# Nanobody substitutions against a Microviridae nonstructural protein

An aspartate sits in a loop just past a helix on this nonstructural protein from unclassified Microviridae. That loop, the helix and neighboring strands form the site for a 112-residue nanobody.

Target sequence: MKIFTVHDSKAEAYLPPFYMKTKGEALRAFETTVKDTNSQFNKYPHDYTLVELGNFDENSAAIVTHQAPLILANASEYIH

Starting nanobody: EVQLVESGGGLVQAGGSLRLSCVASGIIESYALLAWYRQPPGNERDWVATIVPILINYADSVKGRFTVSRDNAKNTLYLQMNSLEPEDTATYYCWDDLNKIWGQGTLVTVSS

In silico complex, binder last:
Amino acid sequence: MKIFTVHDSKAEAYLPPFYMKTKGEALRAFETTVKDTNSQFNKYPHDYTLVELGNFDENSAAIVTHQAPLILANASEYIH
Amino acid sequence: EVQLVESGGGLVQAGGSLRLSCVASGIIESYALLAWYRQPPGNERDWVATIVPILINYADSVKGRFTVSRDNAKNTLYLQMNSLEPEDTATYYCWDDLNKIWGQGTLVTVSS
């Protein structure tokens, strides 16, 4: 499992992390959230950045993080 | 064709609780945005709650009283409704944003 989160630049904080098998699934979930007019990601898209933190091994329960958060996308990329 | 079927609606006294279920006939992708909407009698369909892997959001009118959850193994979306009020009376619909599908709706009536 890969570990992801979203940085909120106004709060200067990260949302609770979430897990997906692939980066592509995380990008689809992020895009869907950004396009939802009920979400803060839609209202303030420049403030939200999707990042990948590392990996969770389902067999050993090991968590291995990247040396730094890997930036994947900013919400403004999905707003026309 | 994927279908969504809501259940668990009914008549309940104010202050009571109900749990709604929305079962999908096919697999719903883990990254799909799922939502609950409600339509009060004679009114438009209003957003209630959204669940997606990144976050869960609620309309201000239901925050603290309603909880959305999903069970991916059962292809089921839930809405736990507590401290129900007469203004919660509506037909409740589930929504699959990925497939653009509405459920048939389940009626909730809250008596004072």

Every structure here, and every gain, loss or tie, is a computed estimate rather than a measurement. Numbering runs sequentially along each chain, not by an antibody scheme. Substitutions are always in the nanobody, at CDR1 positions 30–33 and CDR2 positions 50–57, and each round is compared with the baseline, the best design so far.

## Round 1: S30I and N57L

S30 grazes target M20 and E25, and N57 grazes target N38 and S39. The complex bearing both substitutions is predicted to be tighter, and they enter the baseline. I30 remains peripheral, while L57 settles against target S39. That added packing may help, though this round cannot separate the two.

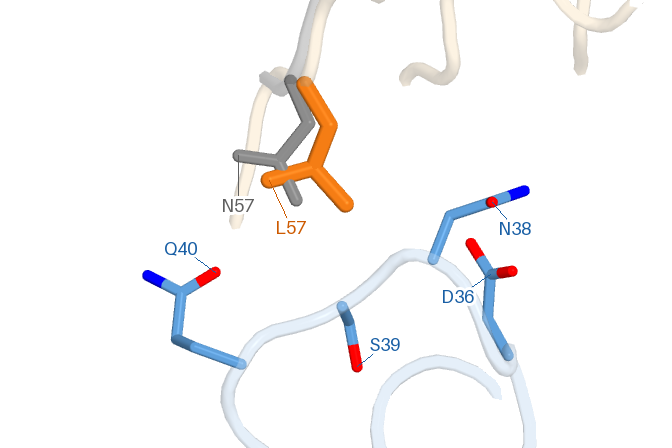
N57L near target D36, N38, S39 and Q40, with the old side chain gray, the new one orange and target residues blue. Throughout, dashed lines are the polar contacts of just the one model drawn; the text goes by what most predictions agree on, which may be fewer bonds.

## Round 2: V52T

V52 rests on target T33. V52T is computed to be favorable for binding and is kept. Threonine preserves valine's branched shape and packing while adding a hydrogen bond to T33, the likely source of the gain.

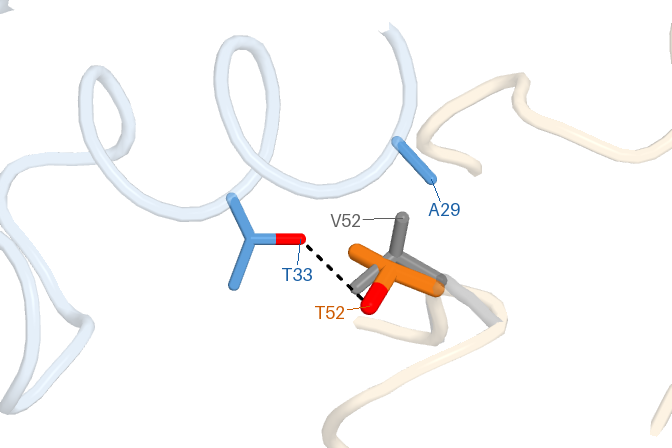
V52T with target A29 and T33.

## Round 3: P53K

P53 lies against target M20 and A29. Introduced into the baseline, P53K produces a large predicted loss in binding and is discarded. No reliable pose emerges; a long, charged side chain presumably suits this nonpolar patch poorly.

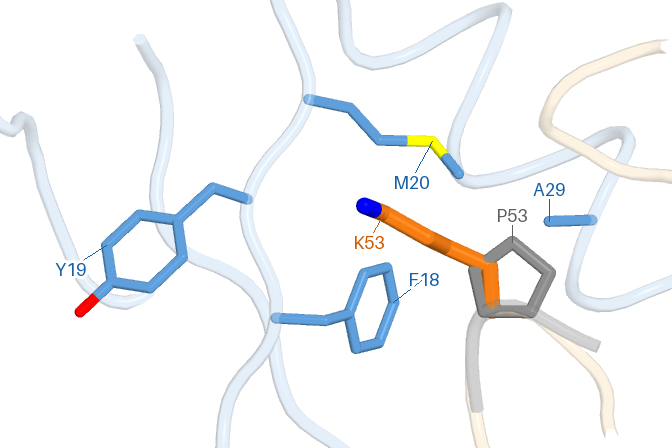
P53K with target F18, Y19, M20 and A29.

## Round 4: L55F

L55 contacts target T33, Q40 and F41. The modelled complex with L55F is likely much looser, so leucine stays. The ring reaches target T33, S39 and F41, but the nanobody's I54 loses target A29, suggesting that the bulk displaces its neighbor.

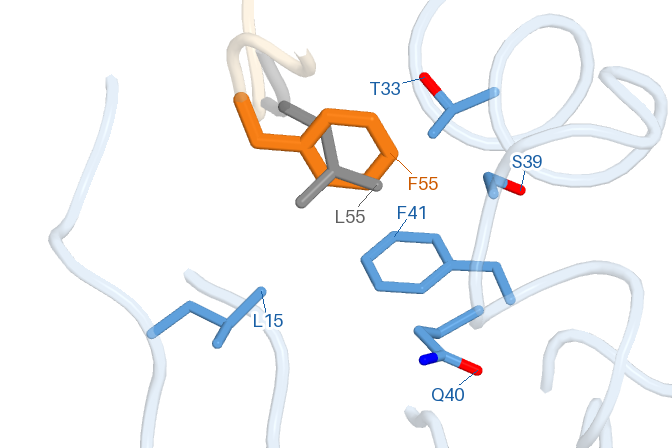
L55F with target L15, T33, S39, Q40 and F41.

## Round 5: T50R

T50 only brushes target D36. T50R is predicted to favor binding and joins the baseline. Arginine forms a salt bridge with D36 and leans on target N38. The charge pairing apparently outweighs lost packing between nanobody Y31, L33 and L55 and target E25, T32 and Q40, respectively.

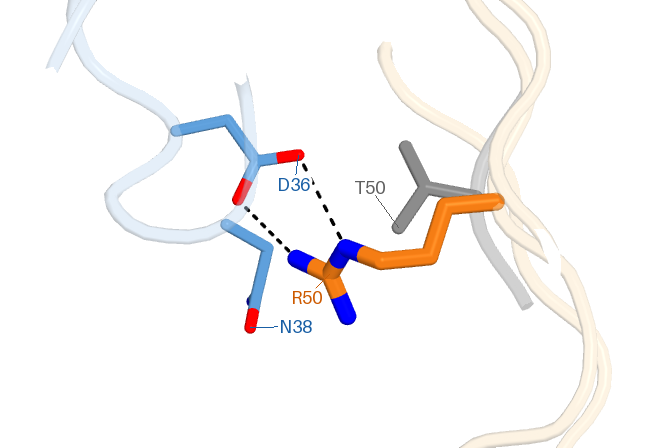
T50R with target D36 and N38.

## Round 6: T52S

T52 both packs against and hydrogen-bonds to target T33. T52S produces a computed loss in binding and is dropped. Serine retains the bond but not the packing, and nanobody Y31 loses a backbone hydrogen bond to target T32. Threonine's methyl group probably helps seat the loop.

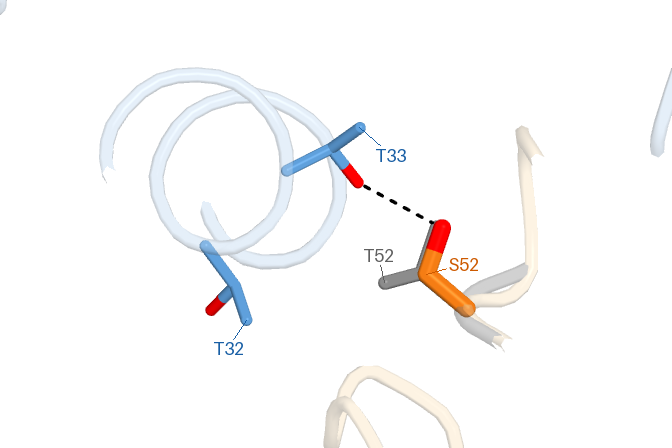
T52S with target T32 and T33.

## Round 7: L57Q

L57 now lies across target N38 and S39. The complex bearing L57Q is expected to be looser, so the baseline stands. Glutamine merely skims target D36, N38 and S39, and nanobody W47 and R50 lose their packing on N38. Polar as this loop is, a nonpolar partner seems to fit better.

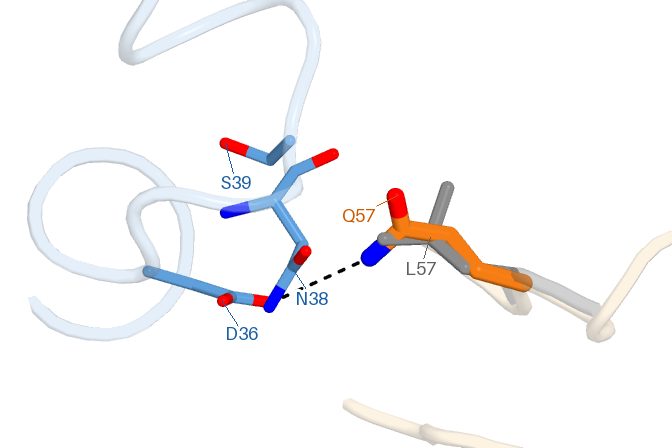
L57Q with target D36, N38 and S39.

## Round 8: L55I

L55 now sits against target T33 and F41. L55I is predicted to be neutral for binding and is not adopted. Isoleucine holds both contacts and adds target S39, so a similarly sized aliphatic residue appears sufficient.

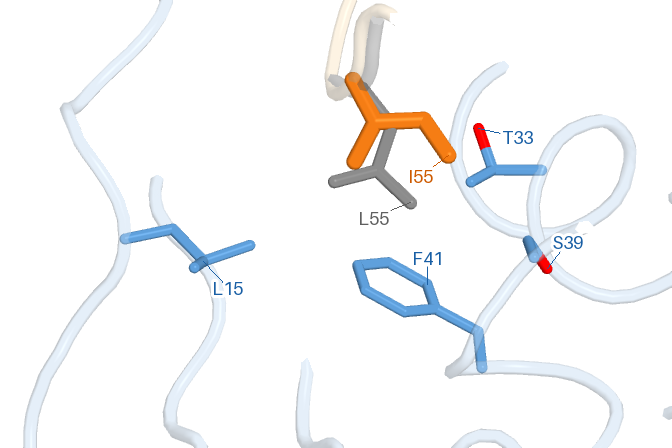
L55I with target L15, T33, S39 and F41.

## Round 9: L33H

L33 rests against target D36. In the baseline, L33H produces a large modelled loss in binding and is set aside. Histidine contacts target T32 and T33 instead, while nanobody R50 and T52 lose packing on target N38 and T33. The ring may crowd these neighbors.

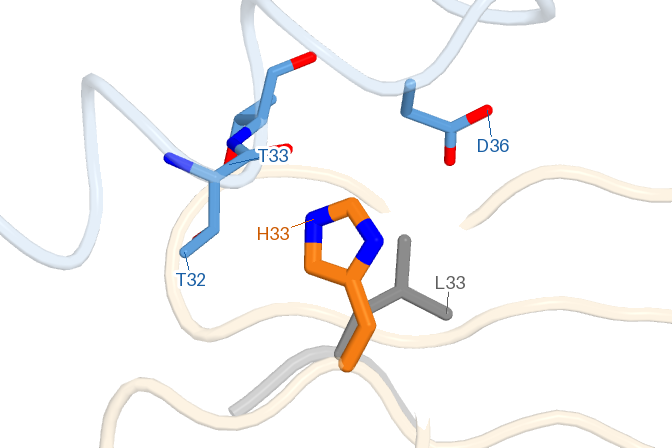
L33H with target T32, T33 and D36.

## Round 10: T52S and P53I

T52 engages target T33, and P53 covers target M20 and A29. The doubly substituted complex is predicted to be looser, and neither change is kept. S52 again retains only the hydrogen bond, while I53 meets target F18 and M20. Since T52S is unfavorable alone, isoleucine's own effect is unclear.

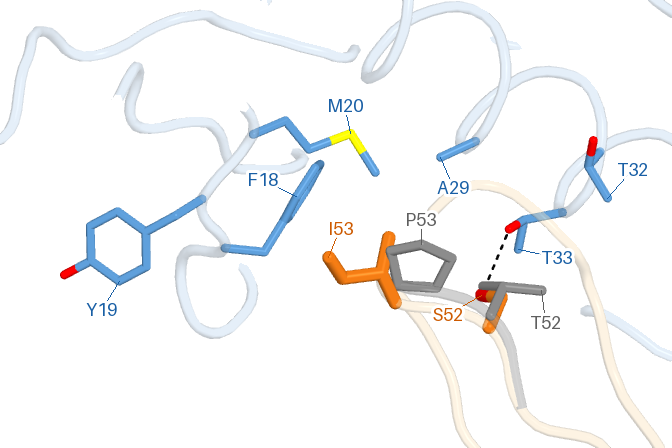
P53I and T52S with target F18, Y19, M20, A29, T32 and T33.

## Round 11: L57N

L57 packs against target N38 and S39. L57N, restoring the starting residue, is computed to be unfavorable, so leucine remains. Asparagine makes only glancing contact with both, supporting the idea that leucine contributes to the gain in round 1.

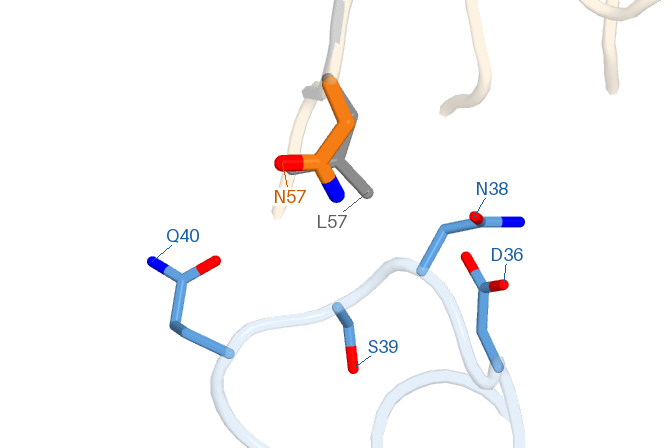
L57N with target D36, N38, S39 and Q40.

## Round 12: L33Y and L57S

L33 touches target D36, and L57 touches target N38 and S39. Together, L33Y and L57S produce a large predicted loss in binding and are discarded. The pose is too uncertain to interpret. Either could be responsible, since a ring at 33 and polar residues at 57 have each fared poorly.

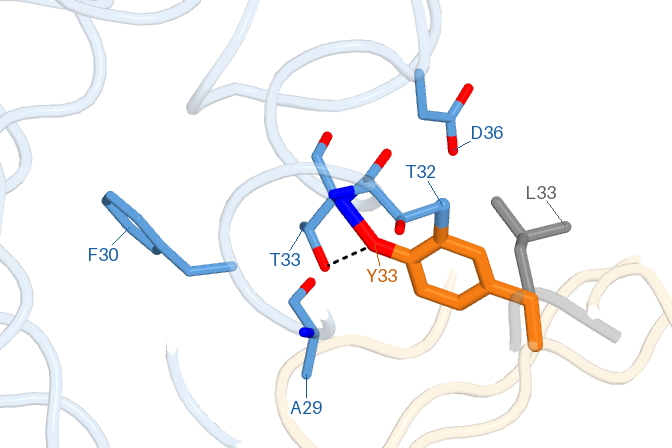
L33Y with target A29, F30, T32, T33 and D36.

## Round 13: Y31T and A32G

Y31 hydrogen-bonds to target R28, packs against R28 and A29, and makes a backbone hydrogen bond to target T32, which nanobody A32 grazes. The modelled complex with both substitutions is likely no different in stability, so the baseline stands.

T31 loses the R28 bond but keeps the backbone bond and packs against target E25, R28 and A29; G32 stays marginal. Nanobody I30 loses target M20, while framework W47 gains a hydrogen bond to target N38. These shifts may cancel.

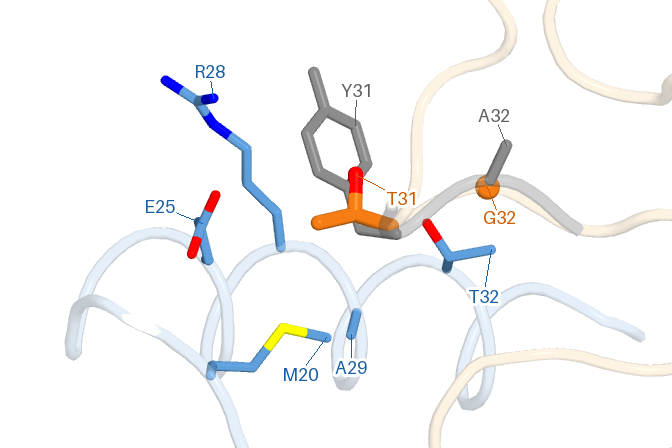
Y31T and A32G with target M20, E25, R28, A29 and T32.

## Round 14: I54K

I54 nestles among target F18, A29, F30 and F41. I54K is predicted to be strongly unfavorable and is dropped. No dependable pose results, plausibly because burying a charge in this aromatic pocket is costly.

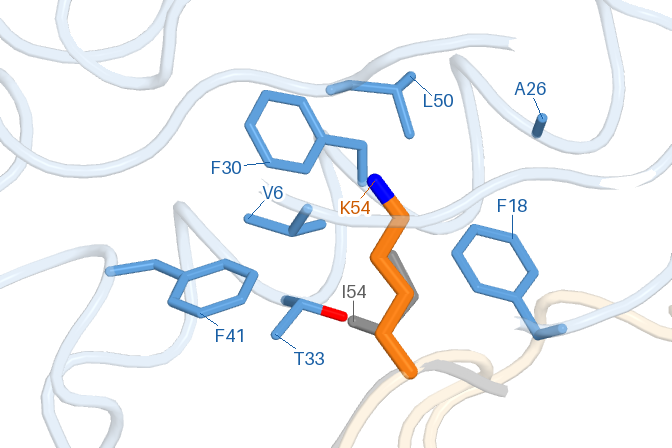
I54K laid onto the earlier design's pose, with target V6, F18, A26, F30, T33, F41 and L50.

## Round 15: Y31L

Y31 contacts target R28, A29 and T32. Introduced into the baseline, Y31L produces a large computed loss in binding, so tyrosine stays. Leucine packs against target M20, R28 and A29 but makes neither hydrogen bond. The I30 and W47 shifts of round 13 recur, so the missing backbone bond may explain the different outcome, although that round also includes A32G.

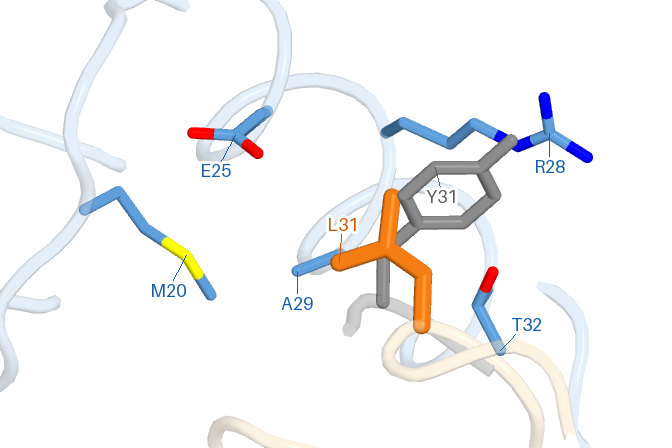
Y31L with target M20, E25, R28, A29 and T32.

## Round 16: I30E and T52E

I30 now packs against target M20 and E25, and T52 against target T33. The complex bearing both glutamates is predicted to be much looser, and neither is kept. There is no trustworthy pose. Repulsion from target E25 or a poor fit at T33 could each contribute.

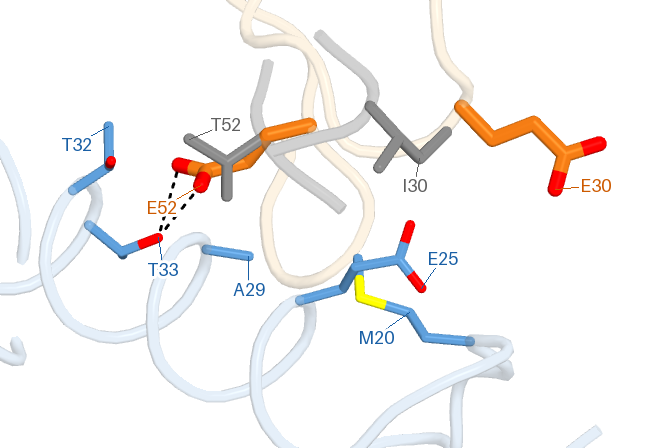
T52E and I30E with target M20, E25, A29, T32 and T33.

## Round 17: I30F and A32T

I30 meets target M20 and E25, while A32 skims target T32. The pair is computed to be unfavorable and is set aside. Both new residues touch the same partners as before, so the contacts do not explain the loss.

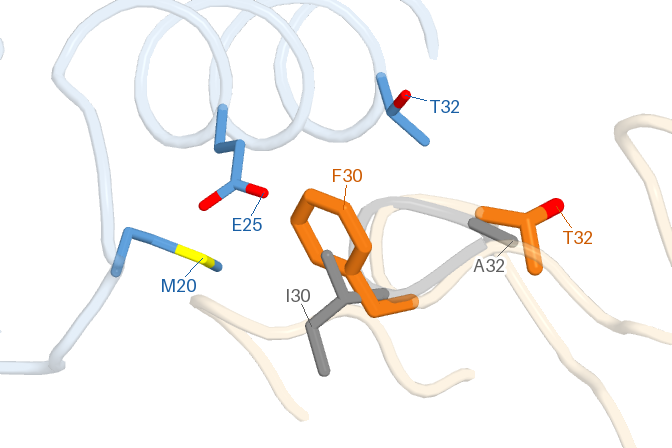
I30F and A32T with target M20, E25 and T32.

## Round 18: P53A

P53 sits on target M20 and A29. P53A produces essentially no net change in predicted binding, and proline is retained. Alanine only brushes target F18, M20 and A29, suggesting that neither proline's ring nor its close packing is essential.

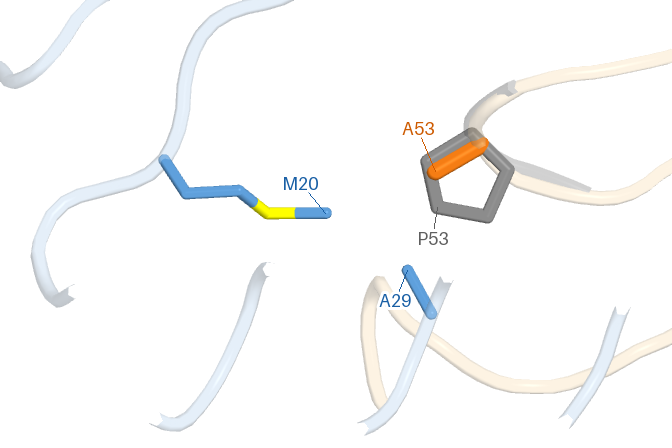
P53A with target M20 and A29.

## Round 19: T52A

T52 hydrogen-bonds to and packs against target T33. The complex with T52A is expected to be much looser, so threonine stays. Alanine scarcely reaches T33, and losing both interactions probably explains why the drop exceeds serine's.

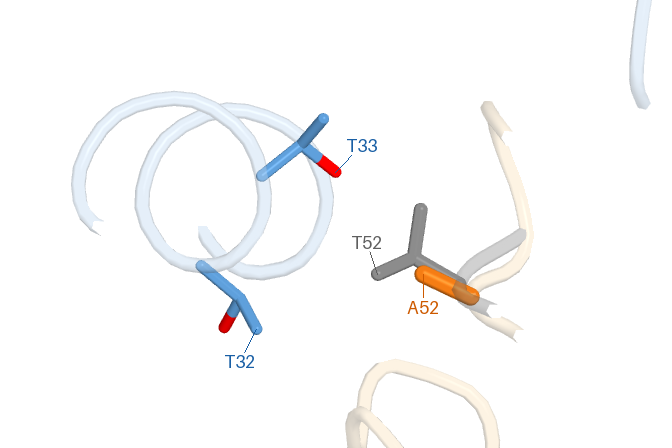
T52A with target T32 and T33.

## What the target wants

The best design is the round 5 baseline, carrying S30I, T50R, V52T and N57L. Its interface is modelled with confidence, and its predicted binding is far better than the starting design's.

Final nanobody: EVQLVESGGGLVQAGGSLRLSCVASGIIEIYALLAWYRQPPGNERDWVARITPILILYADSVKGRFTVSRDNAKNTLYLQMNSLEPEDTATYYCWDDLNKIWGQGTLVTVSS

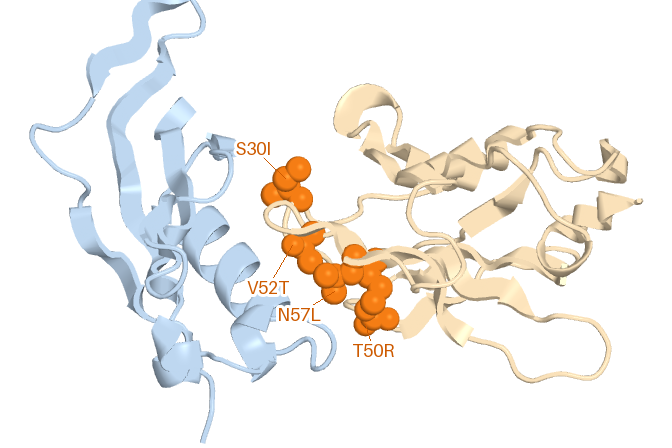
The final complex, with the target pale blue, the nanobody pale orange and side chains that differ from the start as orange spheres.

The predictions favor a nonpolar CDR2 core flanked by specific polar contacts. Nanobody I54 fills the pocket of target F18, A29, F30 and F41, with leucine or isoleucine at 55 and proline or alanine at 53. Threonine at 52 supplies both packing and a hydrogen bond to target T33. Arginine at 50 pairs with target D36, while L57 and framework W47 cover the adjoining loop.

In CDR1, the models favor leucine at 33 and a residue at 31 that preserves the backbone bond to target T32, as tyrosine does, or threonine alongside G32. I30 is retained, though its contribution is never isolated.

They disfavor lysine at 53 or 54, rings at 33 or 55, leucine at 31, serine or alanine at 52, polar amides at 57, and glutamates at 30 and 52 together.